User: The target is probable calcium-binding protein CML20 from rice: GLVVSAAASCGRLRRSRSRSPPPAVLDPSQSPLSLEREAEPELIRVFRCFDTDGDGLISAAEMREFYGCSVDEAEEMVAAADRDGDGFVSIEELRAVMEGGGLDALRAAFDEYDEDGNGVITAEELRRALRRLNLDGMDLTAEQCAEIVAAVDSDGDGVISFDEFKAMMSKQA
The starting design is a 66-residue minibinder: QRRIRRRMRKVLKMFSELSISSLLKLGLAYMIVEVLGPKLGPKYDYSKEELDAMKIMFNLRARRLQ

Here is the predicted structure of the unmutated complex.
């Protein structure tokens, strides 16, 4: 099963439940330093916000209550994660979602704002996209858009690639 | 947790449509808030849990639209 840190005990659990340990892991230094466990506490904390009755599963009703969305939207979100079709989302199903299983739509969205089709977004393109989308009346300056690009731009080339955008949205921490 | 739920409802109201455009809006909003949030004022200074919930919502919607 899923073995999580002390924070995850708050919503626990299972997954330990995959019960057999991997036979290849005998090094205690790898076990205590597993960043997997630290990343899991963050997912567990958010999972607990959804799982109001503490049963380790998220229903569409719990999803609707948390996000304040319509019944249809909540059911669609549960269906996106619910592999066995039972109407609930487990932490394992949520982890699979966060590990990048839905990125074709993101590629399509990214391409809509990549005006020259070269697979990158400049600060200028970002600023135009934000104005077109009217995000809560937010109107960032060109300098603020450049600051965002610089923060995301891991190779320092002054643009945001799809891979950088994807990585930012797929990471749990 | 009640504060987290209340703030998440505000985010959802900005992105109520389930469309590719709405998905991009949510991704860009996350990027802005993650990078500049504290500088934009207390309205946009989200906790780590709130930022993580935004990412979960984004990935659920992205998978749904696929």
């Amino acid at each position: 099963g899923l073995v999580v840190s002390a924070a995850a005990s708050c919503g626990r659990l299972r997954r330990s439940r995959s019960r057999s340990p991997p036979p290849a892991v005998l090094d205690p230094s790898q076990s205590p330093l597993s960043l997997e466990r630290e990343a899991e506490p963050e997912l567990i904390r958010v999972f607990r916000c959804f799982d109001t009755d503490g049963d380790g599963l998220i229903s569409a009703a719990e999803m609707r209550e948390f996000y304040g969305c319509s019944v249809d939207e909540a059911e669609e979100m549960v269906a996106a994660a619910d592999r066995d079709g039972d109407g609930f989302v487990s932490i394992e199903e949520l982890r699979a979602v966060m590990e990048g299983g839905g990125l074709d739509a993101l590629r399509a969205a990214f391409d809509e704002y990549d005006e020259d089709g070269n697979g990158v977004i400049t600060a200028e393109e970002l600023r135009r996209a934000l104005r077109r989308l009217n995000l809560d009346g937010m109107d960032l300056t060109a300098e603020q858009c450049a600051e965002i690009v610089a923060a995301v731009d891991s190779d320092g080339d002054g643009v945001i690639s799809f891979d950088e955008f994807k990585a930012m949205m797929s990471k749990q921490a | 947790q009640r504060r987290i739920r209340r703030r998440m409802r505000k985010v959802l109201k900005m992105f109520s449509e389930l469309s590719i455009s709405s998905l991009l809006k949510l991704g860009l909003a996350y990027m802005i808030v993650e990078v500049l949030g504290p500088k934009l004022g207390p309205k946009y200074d989200y906790s780590k849990e709130e930022l993580d919930a935004m990412k979960i919502m984004f990935n659920l919607r992205a998978r749904r639209l696929q």
Where does it sit?

Expert: Binder helix 1 lies along target F66 and Y67, helix 2 meets a largely hydrophobic surface including Y113, L130 and I148, and helix 3 contacts V46, V97 and M169. Every structure and binding effect here is computed by a prediction model, not measured.

User: Binder R63, in helix 3, touches target A80, V97 and G101, hydrogen-bonds to the A96 backbone and sits near R83. What does R63Y do?

Expert: Predicted affinity is about the same, so the start remains the current lead. Tyrosine keeps the packing and loses the hydrogen bond, a cost perhaps offset by removing repulsion from target R83.

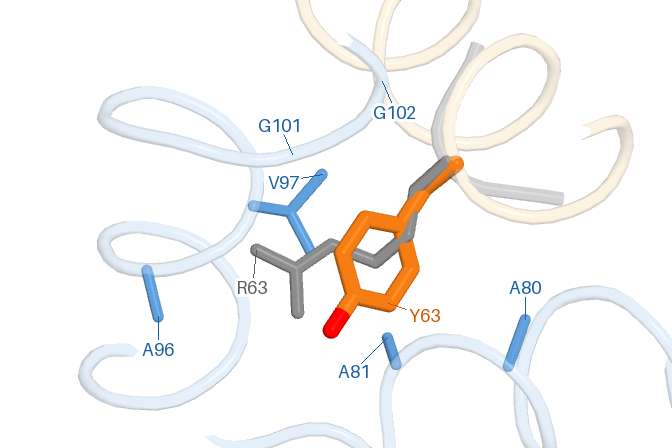
R63Y beside target A80, A96 and V97, with the old side chain gray, the new one orange and target residues blue. Dashes in these pictures mark polar contacts in a single prediction; the text goes by what most predictions agree on, which may be fewer bonds.

User: And M8W? That helix 1 methionine rests against target F66 and Y67.

Expert: The substitution is expected to hurt. The model cannot place this mutant reliably, so contacts offer no explanation, though tryptophan may be too bulky.

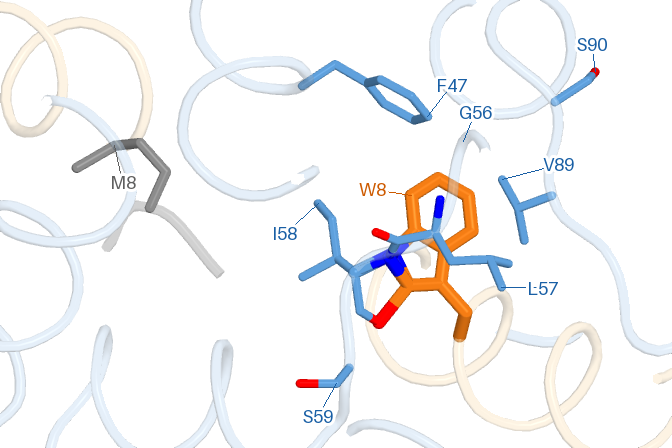
M8W, with the old binder laid onto the new pose, near target F47, L57 and V89.

User: Binder M14 in helix 1 touches target D136, while loop residue Y44 hydrogen-bonds to D136 and contacts M138. What about M14K with Y44F?

Expert: Predicted affinity increases, making this the current lead. K14 forms a salt bridge with target D136, while F44 keeps M138 but loses the hydrogen bond. The charge pair is a plausible cause, but this mutant cannot separate the two substitutions.

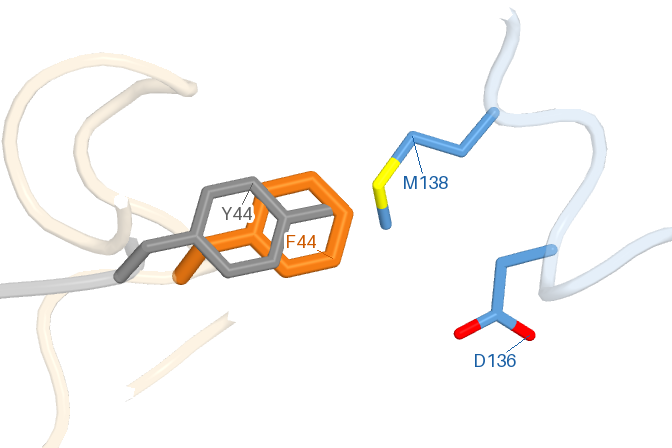
Y44F beside target D136 and M138.

User: L12 in binder helix 1 leans on target Y67. How does L12Y fare?

Expert: Predicted affinity barely moves, and leucine stays. Tyrosine keeps target Y67, reaches C69 and hydrogen-bonds to E73, but contacts lost along helix 2 may cancel those gains.

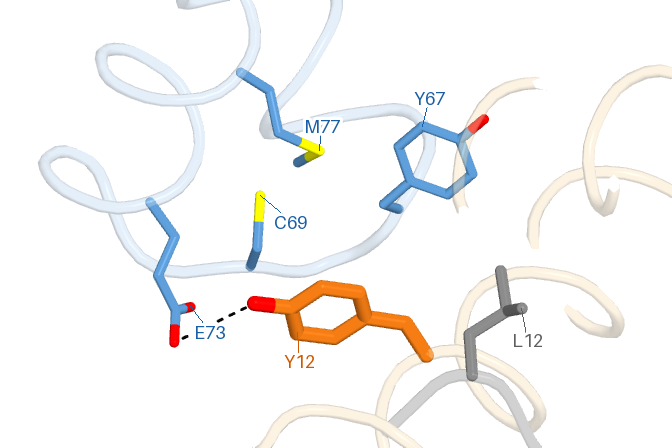
L12Y among target Y67, C69 and E73.

User: What about V35Y, where the helix 2 valine meets target I148 and A151?

Expert: By the model, this mutant is less likely to bind. Tyrosine touches target A151 and V152 but leaves I148, suggesting that a compact side chain fits this patch better.

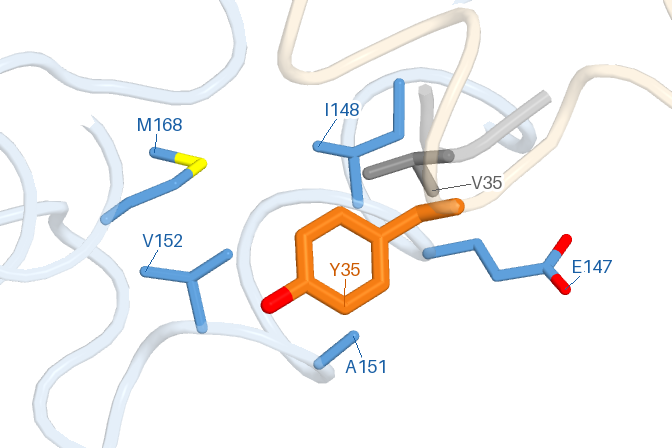
V35Y near target I148, A151 and V152.

User: Binder N59, in helix 3, touches target V97 and M98 and hydrogen-bonds to the M169 backbone. What happens with N59F?

Expert: It is expected to make little difference and is not kept. The ring lies against target M98 and M169, apparently an even trade of a hydrogen bond for nonpolar contact.

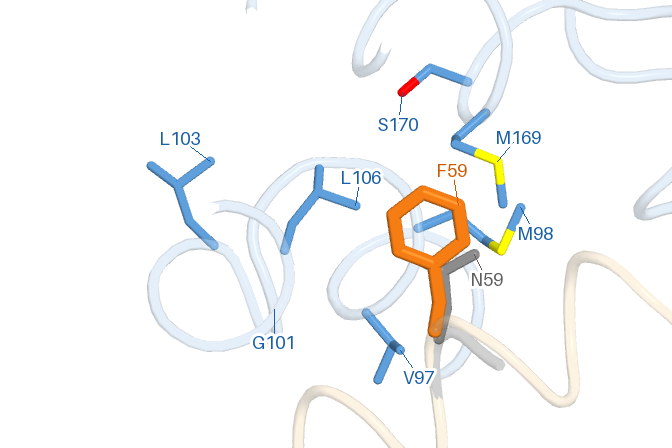
N59F beside target V97, M98 and M169.

User: L24 in binder helix 2 contacts target A109, Y113 and F165. And L24A?

Expert: Predicted affinity increases slightly, and this becomes the current lead. Alanine keeps target A109 and Y113, exchanges F165 for E112, and gains a backbone hydrogen bond to Y113. The smaller side chain may let the helix settle closer.

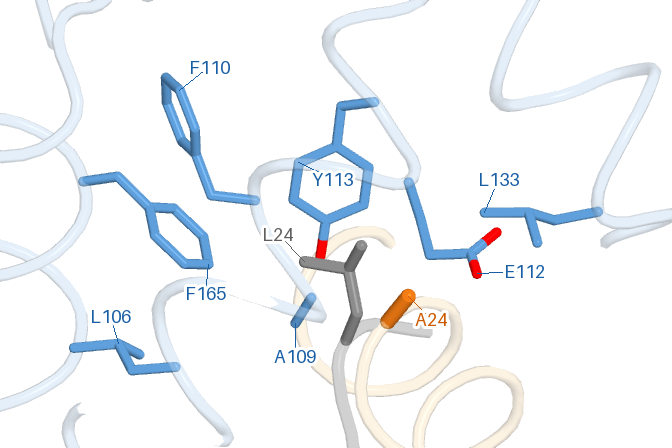
L24A among target A109, E112, Y113 and F165.

User: A62 in binder helix 3 only grazes target G102 and A105. What does A62N do?

Expert: Predicted affinity decreases sharply. Asparagine hydrogen-bonds to the target A105 backbone and touches L106, but the binder shifts, and helix 1 loses contacts with F66 and Y67. There may be too little room for a larger, polar residue in the original arrangement.

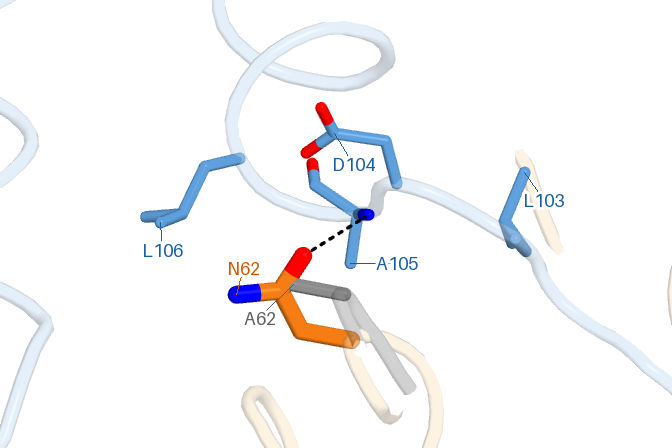
A62N, with the old binder laid onto the new pose, near target A105 and L106.

User: Binder F44 sits against target M138. What if F44Y restores the loop's tyrosine?

Expert: The model makes this mutant far more likely to bind, and it becomes the current lead. Y44 still touches only target M138, without regaining the D136 hydrogen bond, so its own contacts do not explain the gain. Elsewhere, binder I4 and R5 pick up target C49. The result suggests that M14K drove the earlier paired improvement.

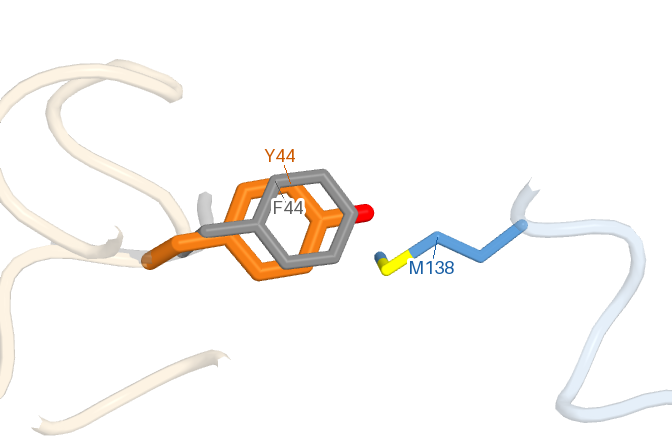
F44Y beside target M138.

User: Binder R63 now hydrogen-bonds to the backbones of target A80, A96 and G100, alongside its earlier packing. How about R63F?

Expert: This is expected to hurt. Phenylalanine keeps the packing and adds target A81, but cannot make those hydrogen bonds. Arginine was less extensively bonded when R63Y proved neutral, which may explain the difference.

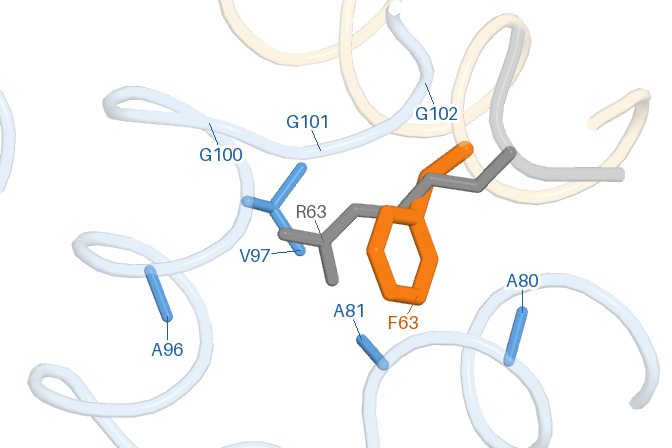
R63F among target A80, A81, A96 and G100.

User: Take that same arginine and binder L36, which touches target L140, Q144, E147 and I148 from helix 2. What comes of L36K with R63L?

Expert: Predicted affinity decreases. K36 forms a salt bridge with target E147 and keeps I148, but leaves L140 and Q144. L63 retains the packing without the hydrogen bonds. Either loss could be responsible.

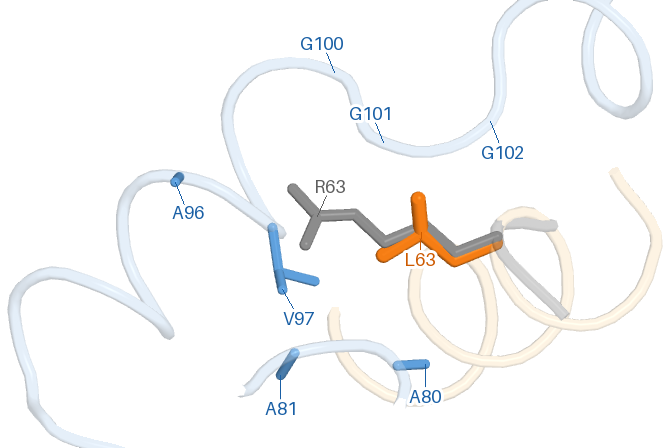
R63L near target A80, V97 and G101.

User: K48 in binder helix 3 touches target E42. And K48R?

Expert: The mutant is about as likely to bind, by the model, so lysine stays. Arginine also touches target E42, and the shared positive charge probably makes them interchangeable.

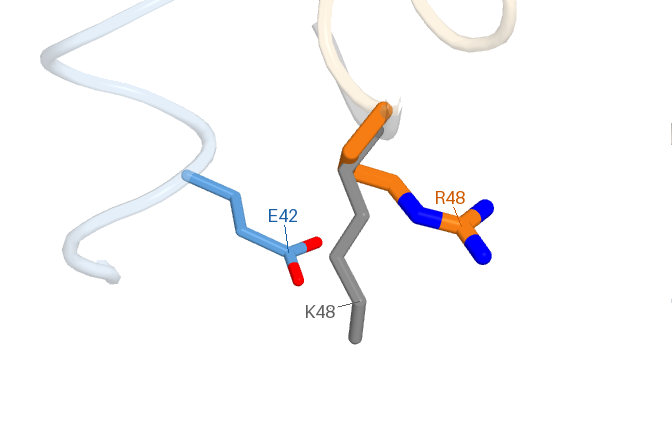
K48R beside target E42.

User: Binder D52, also in helix 3, contacts target V46 and M98 and lies close to E42. What does D52L do?

Expert: It is expected to help slightly and joins the current lead. Leucine nestles against target E42, L43, V46 and M98. It probably relieves repulsion between the two acids while suiting the nonpolar neighbours.

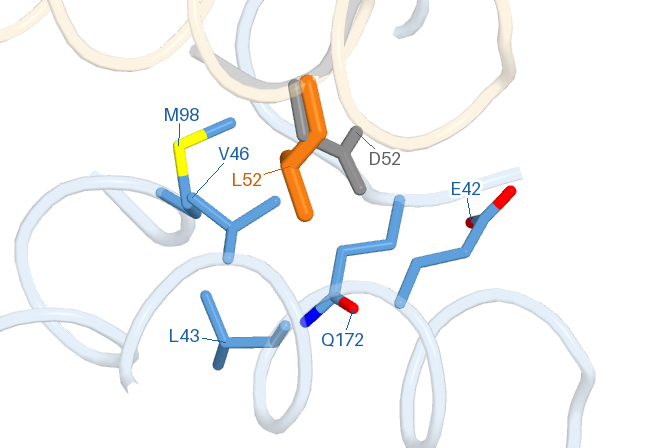
D52L among target E42, L43, V46 and M98.

User: R64 in binder helix 3 forms salt bridges with target E73 and E76 and touches M77. What about R64F?

Expert: Predicted affinity decreases. Phenylalanine contacts only target E76 and loses the salt bridges, suggesting that this acidic patch prefers a positive partner.

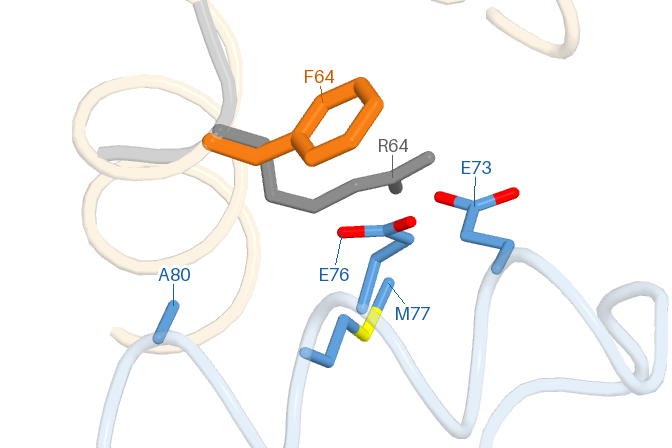
R64F near target E73, E76 and M77.

User: Which design ranks best overall?

Expert: The one carrying M14K, L24A and D52L. It has a confidently modelled interface and is predicted to be far more likely to bind than the start: QRRIRRRMRKVLKKFSELSISSLAKLGLAYMIVEVLGPKLGPKYDYSKEELLAMKIMFNLRARRLQ

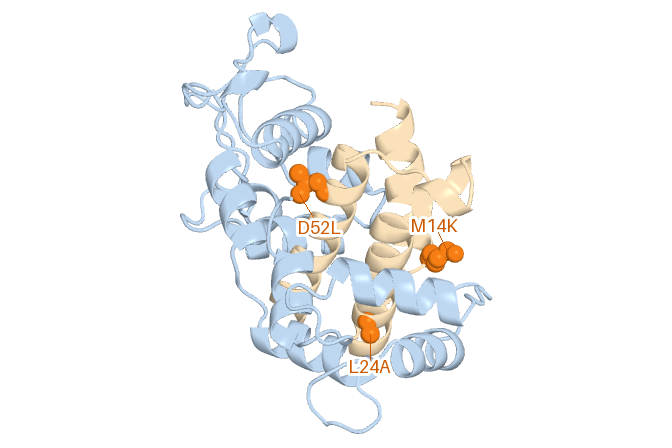
The final complex, with the target pale blue, the binder pale orange and the M14K, L24A and D52L side chains as orange spheres.

User: What does this target want from a binder?

Expert: The predictions favor a hydrophobic core edged with complementary charges. Binder M8 and L12 cover target Y67, L28 and I32 meet L130, M31, V35 and L36 gather around I148, and I56, F58 and L60 anchor helix 3. Several of these are never varied, so their roles rest on modelled contacts alone.

On the binder, the predictions favor lysine at 14 facing target D136, arginine at 64 facing E73 and E76, and arginine at 63 for backbone hydrogen bonds. They prefer tyrosine to phenylalanine at 44, keep alanine at 62, and lean slightly toward alanine at 24 and leucine at 52. They disfavor tryptophan at 8, tyrosine at 35, phenylalanine at 63 or 64 and, most strongly, asparagine at 62.